# Antibody Fv variants against the HigA family addiction module antidote protein

The target is the HigA family addiction module antidote protein.

Target sequence: MLQHAAHPGEVLKDELEELGITPTELARQIDVPANRMSQIIQGKRSITGDTALRLGHWFKTDPQFWMNLQAQFDLVAAQETAGETIQALPTRPTEQGASTQPR

Starting Fv, numbered sequentially along each chain: VH: EVQLVQSGAEVKKPGASVKVSCKASGYYFTFHLMHWVRQAPGQGLEWIGYIDPGSGGTTYRRKFQGRVTMTADTSTSTVYMELSSLRSEDTAVYYCARPLTLFPLAPLKYWGQGTLVTVSS VL: DVQVTQSPSSLSASVGDRVTITCRSSQSVRDSNGDDLLSWYLHKPGKAPQLLIYEASNLASGVPDRFSGSGSGTDFTLTISSLQPEDFATYYCQQSVSNPWTFGQGTKVEIK

A model of the two together, with the target as the first chain:
């Protein structure tokens, strides 16, 4: 069962507050449109690979961190939207009676 | 609001072990490293090491390697530091501390209140 | 290990004085990105340390602007432009470029 996952924008907002920089100024420094940055901060827009690379460079962190947060968020959101429907779908058949080979 | 709340003072005999807890709140526990720093009476600050609560990965100062173990419990947002084979020179106030940002080498912004560990015979 | 050494070990000053504390590291504290990973902390008895300055010259949030940091490479300075009653404490510099992280021996700022 997946637990709540923070939107990457929530994490980004918290980091910017620690550094005393506005989302608008960050957007300028990493050459991203201010509206895109605002949408990410508000949780309305996903972080892409391009944005993750720009954030990783600026924050001096592994860009994979941002992609992992986005992936976790996407899985939880999908579970909330379609989880019961997906659980009702079949899984691949388990092979039964597979021959046991001599040692 | 980020808060780090540590367990209470401990009195131990030489050769024993101590396990200090640090409960975190006000942030996503697994996103930031947790460091431990101590101060012996009349001495400066000494870095011990850190744990990544998300992976469980640890890094220890060489002098503590083999005697210190750090663990994290994500269900309670709590980090533990255990120091074994205690000596009188391990008497100190032990602090947990969280870095300012996600940058792995970021300095320590948020500190627990400290836990006095006294080692005496 | 990278050693950081502070000067002076202690000083006496009056409210309103300008105070400077120096920190010298045995090796460069500059990381691969060109940033100096040297920080300054304030520590009062019975309280947790408080971060003042990070990356040599950046003021931590919530820290008054009378505090400033300067320097690069191996030589760093913390300046308090006009000492206030709450500034009487012990100050530490600290490098985070390499394991082990190391603190200076401390500089105690006392009321004259």
């Amino acid at each position: 069962m997946l637990q709540h996952a923070a939107h990457p924008g929530e994490v980004l907002k918290d980091e910017l507050e620690e550094l005393g920089i506005t989302p608008t100024e960050l957007a300028r420094q990493i050459d991203v449109p201010a509206n895109r940055m605002s949408q990410i901060i508000q949780g309305k827009r996903s972080i892409t690979g391009d944005t993750a690379l720009r954030l990783g460079h600026w924050f001096k962190t592994d860009p994979q961190f941002w992609m992992n947060l986005q992936a976790q968020f996407d899985l939880v959101a999908a579970q909330e939207t379609a989880g019961e429907t997906i659980q009702a779908l079949p899984t691949r058949p388990t092979e039964q009676g597979a021959s046991t080979q001599p040692r | 609001e980020v808060q780090l709340v540590q367990s209470g003072a401990e009195v131990k005999k030489p050769g024993a072990s101590v396990k200090v807890s640090c409960k975190a709140s006000g942030y996503y526990f697994t996103f930031h490293l947790m460091h431990w720093v101590r101060q012996a009476p009349g001495q400066g600050l000494e870095w011990i090491g850190y744990i990544d609560p998300g992976s469980g990965g640890t890094t220890y100062r060489r002098k503590f390697q083999g005697r210190v173990t750090m663990t994290a419990d994500t269900s309670t947002s709590t980090v533990y530091m255990e120091l074994s084979s205690l000596r009188s020179e391990d008497t100190a106030v032990y602090y947990c501390a969280r870095p300012l940002t996600l940058f792995p080498l970021a300095p320590l912004k948020y500190w627990g209140q400290g836990t006095l560990v006294t080692v005496s015979s | 290990d990278v050693q950081v050494t502070q000067s002076p070990s202690s000083l006496s000053a009056s409210v309103g004085d300008r105070v400077t504390i120096t920190c010298r590291s045995s090796q460069s504290v500059r990381d691969s990105n060109g940033d100096d990973l040297l920080s300054w902390y304030l520590h009062k008895p019975g309280k947790a340390p408080q971060l003042l300055i990070y990356e040599a010259s950046n003021l931590a949030s919530g820290v008054p602007d009378r505090f400033s940091g300067s320097g690069s490479g191996t030589d760093f300075t913390l300046t308090i432009s006009s000492l206030q009653p709450e500034d009487f404490a012990t100050y530490y510099c600290q490098q985070s470029v390499s394991n082990p992280w190391t603190f200076g021996q401390g500089t105690k700022v006392e009321i004259k």

All structures and binding outcomes described here are computed, and none has been measured.

## Heavy CDR-H3 and nearby light-chain loops

Heavy L100N is predicted to be harmful for binding to the target. In the starting design, which is the initial parent, this CDR-H3 leucine rests against target E18. The asparagine variant yields no reliable model of the complex, so it can only be inferred that a smaller, polar side chain is a poor replacement for the leucine's nonpolar surface. The parent keeps leucine.

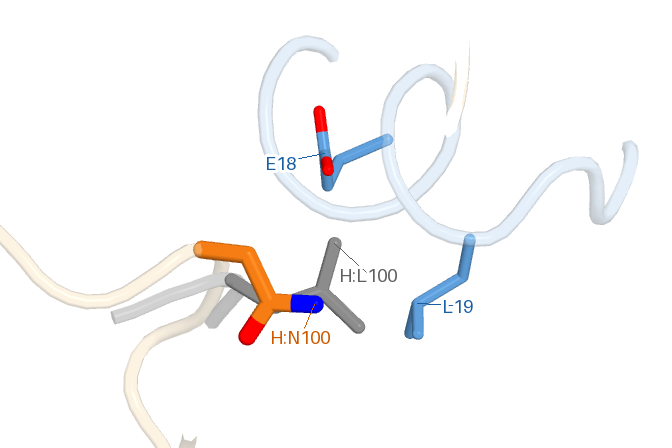
Heavy L100N beside target E18 and L19, with the old side chain in gray, the new one in orange and target residues in blue. These views use one predicted model apiece and draw its polar contacts as dashes; the text follows the consensus of the predictions, so the two can differ.

Following heavy L102A, the complex shows impaired predicted binding. The parent's leucine lies against target E15, F65 and W66, and its backbone forms a hydrogen bond to E15. The alanine design cannot be placed on the target with confidence, but a lone methyl group probably falls short of the aromatic pair. The substitution is dropped.

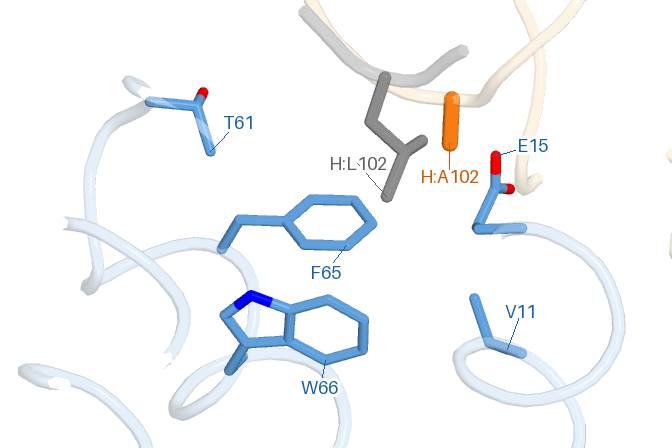
Heavy L102A among target V11, E15, T61, F65 and W66.

The design combining heavy F103Y and light E55D is expected to gain affinity for the target. Heavy Y103 sits against target K60, as the phenylalanine does. In CDR-L2, light E55 forms a salt bridge with that lysine, whereas the shorter aspartate has no lasting target contact and light D31 forms a bridge to K60 instead. Neither substitution can be credited alone, and both pass into the new parent.

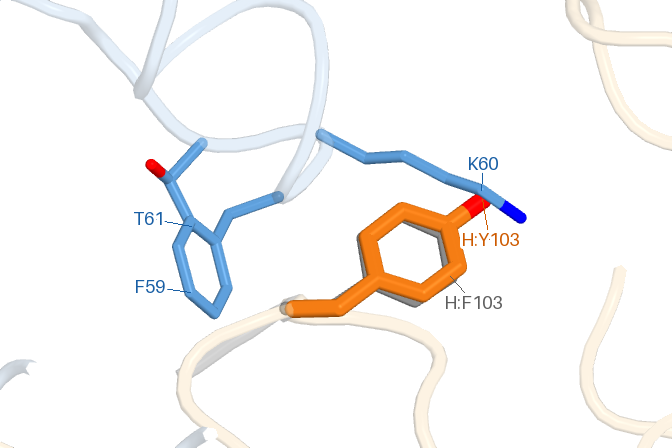
Heavy F103Y next to target F59, K60 and T61.

For heavy Y103R, the computed binding verdict is strongly unfavorable. The tyrosine contacts target K60, and no dependable structure emerges with arginine. A plausible reading is that a ring suits the lysine's hydrocarbon stem, while another positive charge is repelled by its tip. Tyrosine is retained.

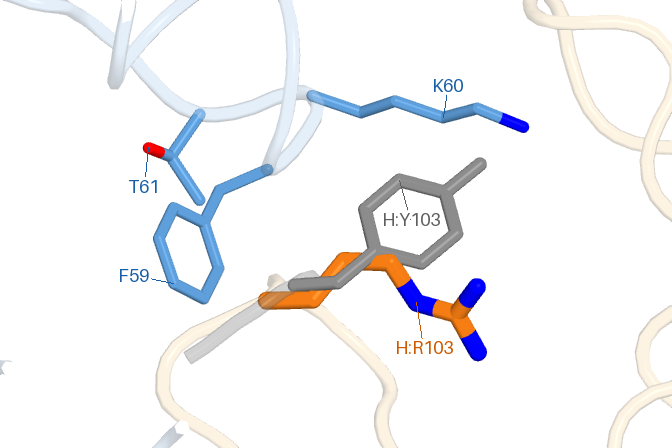
Heavy Y103R with target F59, K60 and T61.

With heavy Y103W, the modelled interface binds worse. The larger ring contacts target L19 and F59 in place of K60. Elsewhere, heavy T101 gains a hydrogen bond to target E15, heavy L102 reaches target F59 and heavy K109 pairs with target E18, while heavy Y28 loses its hydrogen bond to target E10. The added contacts apparently do not repay those given up, and the parent stands.

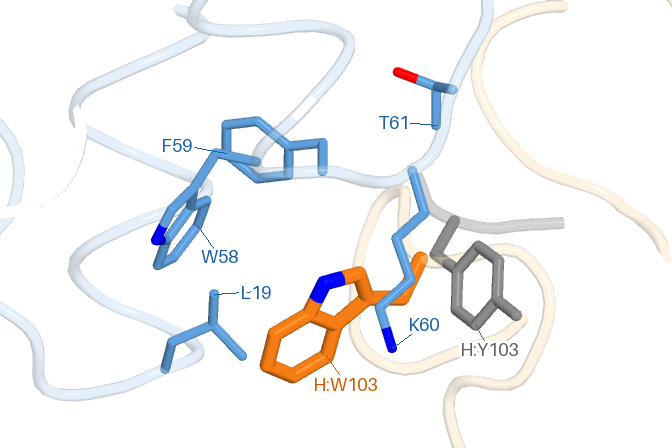
Heavy Y103W amid target L19, W58, F59, K60 and T61.

Heavy Y110V is computed to be harmful for binding. This CDR-H3 tyrosine both leans on target E18 and hydrogen-bonds to it, whereas valine, short and without a hydroxyl, makes no persistent target contact. Heavy R98 forms a salt bridge with E18, and heavy Y28 and L100 pick up target V11 and L19, respectively. These gains seem unable to replace the tyrosine, which stays.

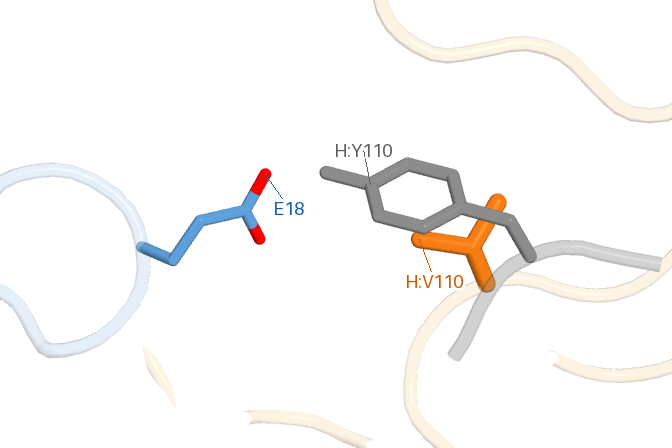
Heavy Y110V beside target E18.

Following heavy L102F together with light D31G, predicted binding is severely impaired. The pair puts a bulky ring where leucine meets target E15, F65 and W66, and removes the CDR-L1 carboxylate that pairs with target K60. Crowding, lost charge attraction or a more flexible loop could each contribute, but there is no trustworthy structure and this design does not separate the substitutions. Neither is kept.

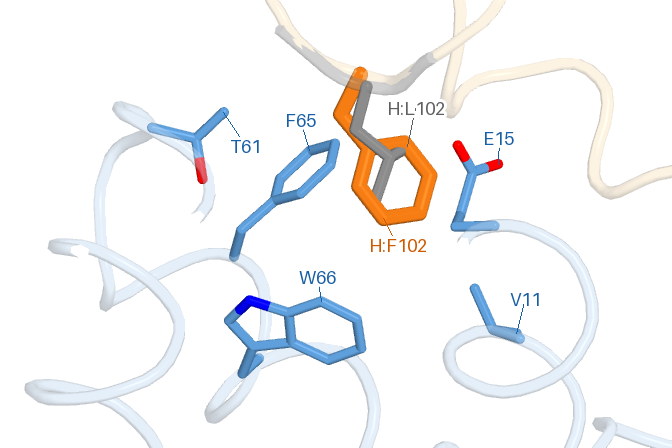
Heavy L102F with target V11, E15, T61, F65 and W66.

The heavy L100F variant is expected to keep roughly the parent's affinity. Leucine contacts target E18, while phenylalanine settles against target L19. Heavy K109 gains a salt bridge to E18, and heavy H32 loses its hydrogen bond to target E15. Set beside the asparagine result, this suggests that hydrophobic character matters more here than exact shape. The parent is unchanged.

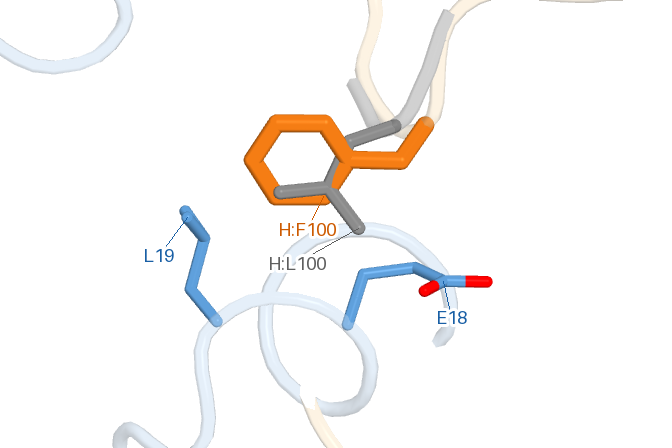
Heavy L100F near target E18 and L19.

## CDR-L1, CDR-H1 and the light framework

For light N33Y, the predicted binding verdict is favorable. In the parent, this CDR-L1 asparagine already lies against target K60, and tyrosine keeps the same partner. The contacts alone therefore do not explain the gain, although a broad aromatic face may cover the lysine's methylene groups better than a small amide can. Light Y33 is carried forward.

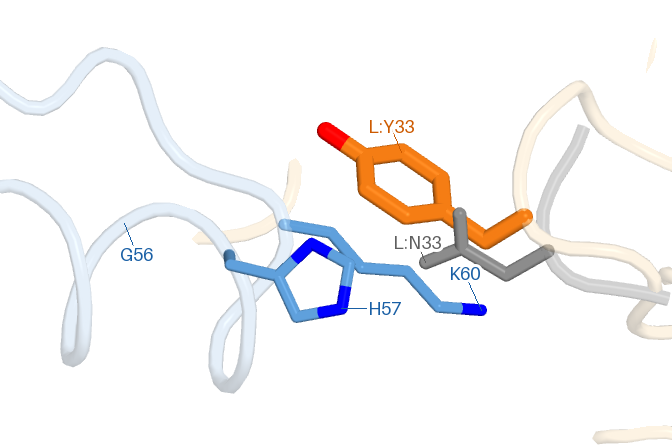
Light N33Y alongside target G56, H57 and K60.

With heavy Y28I and light Y54I, the modelled interface binds far worse. Heavy Y28, in CDR-H1, rests on target A6 and hydrogen-bonds to target E10, whereas isoleucine only grazes target V11. Light Y54, a framework residue, contacts target L19, and its replacement has no stable partner on the target.

Heavy R98 gains a salt bridge to target E18, but the hydrogen bonds from the heavy L102 backbone to target E15 and from heavy Y110 to E18 disappear. Isoleucine probably lacks the necessary reach at one or both sites. Both tyrosines stay.

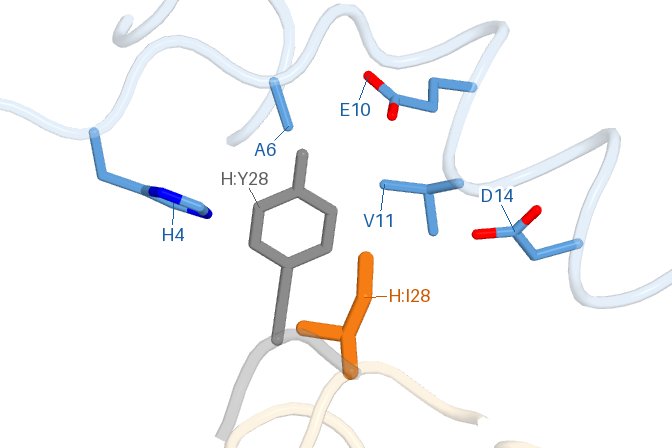
Heavy Y28I among target H4, A6, E10, V11 and D14.

## The middle of heavy CDR-H3

Heavy L102F on its own is predicted to be harmful for binding. The ring keeps the leucine's contacts with target E15, F65 and W66, but the backbone hydrogen bond to E15 is lost, as is the hydrogen bond from heavy Y110 to target E18. Heavy R98 now pairs with E18, and heavy L100 meets target L19. The ring may be too bulky to seat well, and leucine remains. The milder loss than in the double substitution hints that light D31G also carries a cost, though the parents differ.

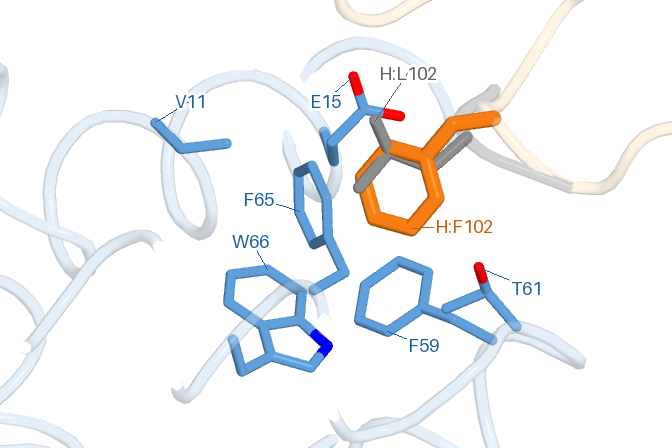
Heavy L102F surrounded by target V11, E15, F59, T61, F65 and W66.

Following heavy L102V, computed binding is essentially unchanged. Valine preserves the backbone hydrogen bond to target E15 and the contacts with target E15 and F65, and it touches target T61 instead of W66. Since alanine and phenylalanine both fare worse, the site appears to prefer a medium-sized, branched aliphatic side chain. The parent keeps leucine.

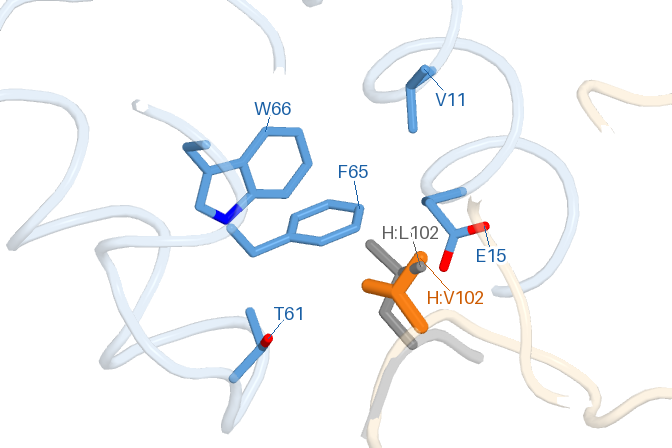
Heavy L102V amid target V11, E15, T61, F65 and W66.

The heavy T101D variant is expected to hold about the parent's affinity and is not adopted. Aspartate contacts target L19, as threonine does. Heavy Y28 and L100 add contacts with target V11 and L19, respectively, and heavy R98 bridges to target E18. The hydrogen bonds from the heavy L102 backbone to target E15 and from heavy Y110 to E18 are lost. The same bonds vanish with heavy L102F, so their loss alone is unlikely to explain that design's decline.

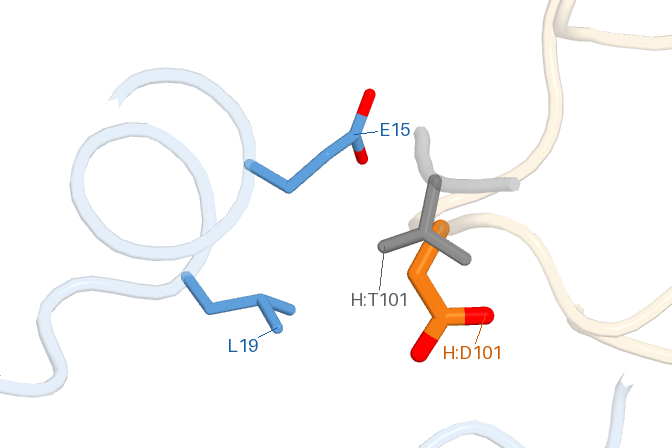
Heavy T101D beside target E15 and L19.

## Light CDR-L1 around target K60

For light L37F, the computed binding verdict is strongly unfavorable. The leucine has no sustained contact with the target, and the variant gives no reliable complex, so contacts offer no explanation. A rigid ring might disturb the arrangement of neighboring binder loops. The substitution is discarded.

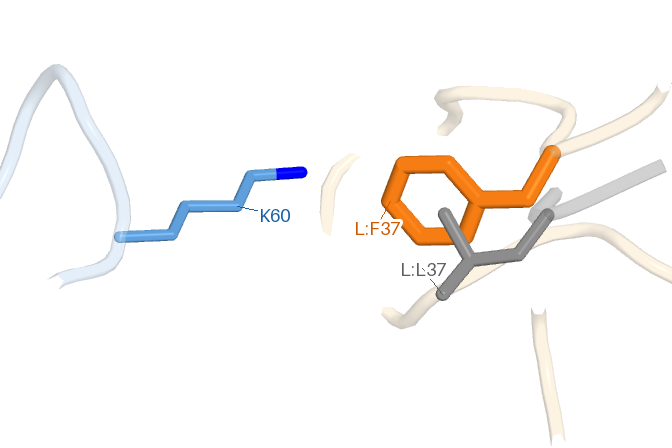
Light L37F with target K60.

With light Y33D, the interface is predicted to bind far worse. Aspartate stays against target K60, like the tyrosine, and even adds a salt bridge to it, so the contacts do not account for the loss. Both asparagine and aspartate trail tyrosine here, which points to the value of the ring. Another carboxylate near light D31 and D35 may also bring repulsion and a cost for shedding water. Tyrosine is retained.

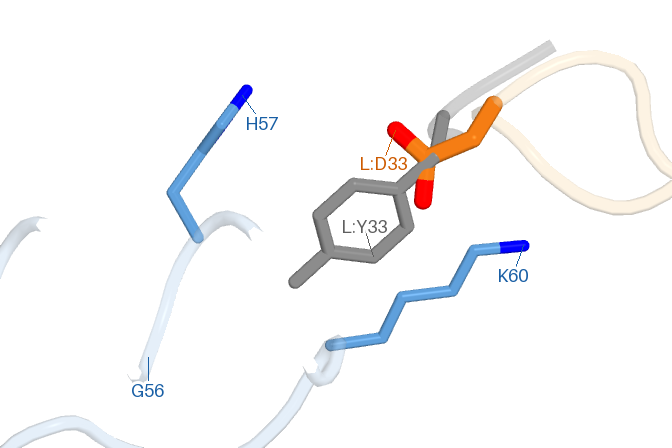
Light Y33D next to target G56, H57 and K60.

Light L37M is modelled as largely inconsequential for binding. Methionine just brushes target K60, whereas leucine makes no regular target contact. Its flexible chain can presumably adapt to a space that accommodates leucine but not phenylalanine. The parent remains as it is.

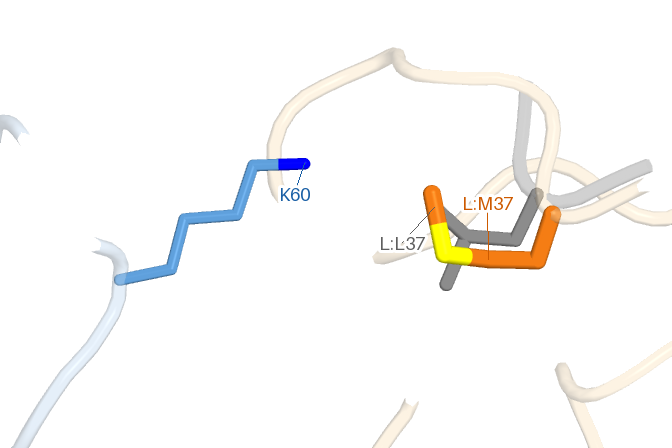
Light L37M near target K60.

## Light CDR-L2 and heavy CDR-H1 at the target's glutamates

Following light S61K, the complex shows improved predicted binding. The CDR-L2 serine makes only glancing contact with target E18, and lysine skims both E17 and E18 on the target. No salt bridge appears, so the benefit may come from longer-range attraction between the positive side chain and this acidic helical surface. Light K61 joins the parent.

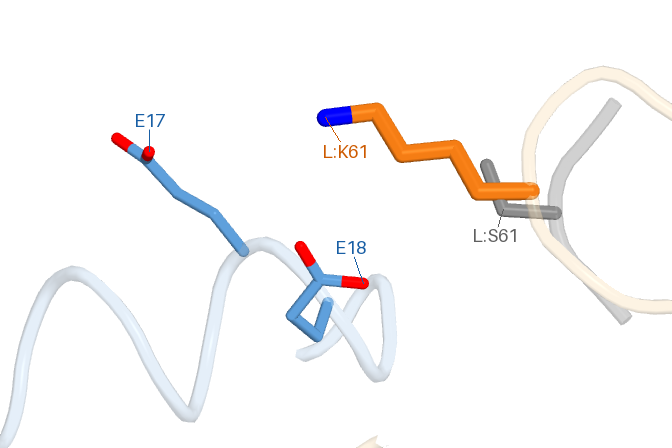
Light S61K alongside target E17 and E18.

The heavy H32Y variant is expected to gain affinity for the target. Histidine and tyrosine at this CDR-H1 position both hydrogen-bond to target E15, so the contacts leave the gain unexplained. The longer tyrosine may present its hydroxyl to the carboxylate at a better distance or angle. The substitution is kept.

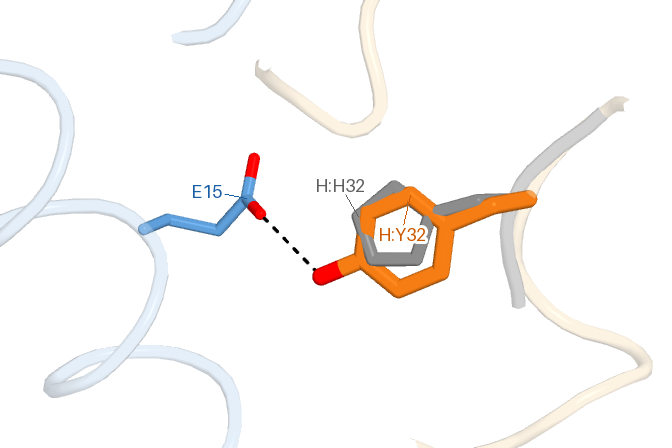
Heavy H32Y beside target E15.

## The whole interface

The best design overall carries heavy H32Y and F103Y with light N33Y, E55D and S61K. Its predicted binding is far better than that of the starting design, and its interface is modelled with confidence.

Final sequence: VH: EVQLVQSGAEVKKPGASVKVSCKASGYYFTFYLMHWVRQAPGQGLEWIGYIDPGSGGTTYRRKFQGRVTMTADTSTSTVYMELSSLRSEDTAVYYCARPLTLYPLAPLKYWGQGTLVTVSS VL: DVQVTQSPSSLSASVGDRVTITCRSSQSVRDSYGDDLLSWYLHKPGKAPQLLIYDASNLAKGVPDRFSGSGSGTDFTLTISSLQPEDFATYYCQQSVSNPWTFGQGTKVEIK

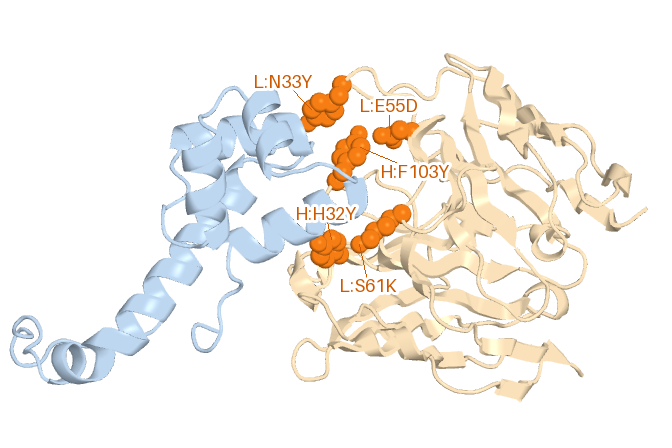
The whole final complex, with the target in pale blue, the binder in pale orange and the side chains that differ from the start as orange spheres.

The predictions favor a binder that covers the target's hydrophobic residues with side chains of matching size. Heavy position 102 does best with leucine or valine against target F65 and its neighbors, and heavy 100 accepts leucine or phenylalanine near target E18 and L19. Heavy F31, which is never varied, contacts target A6, V11, F65 and L69. Light Y54 and heavy T101 cover target L19, with aspartate tolerated in place of the threonine.

Along the target's glutamates, the predictions favor tyrosines that can donate hydrogen bonds: heavy Y28 to target E10, heavy Y32 to target E15 and heavy Y110 to target E18, although the evidence for heavy Y28 comes from a paired substitution. A lysine at light 61 suits the edge of this acidic surface. Around target K60, the favored arrangement combines tyrosine rings at heavy 103 and light 33 with salt bridges from light D31 and D35.

The same predictions argue against alanine or phenylalanine at heavy 102, asparagine at heavy 100, arginine or tryptophan at heavy 103, and phenylalanine at light 37. They also disfavor trading interface tyrosines for shorter aliphatic residues, or trading light Y33 for aspartate, even though that exchange adds a salt bridge.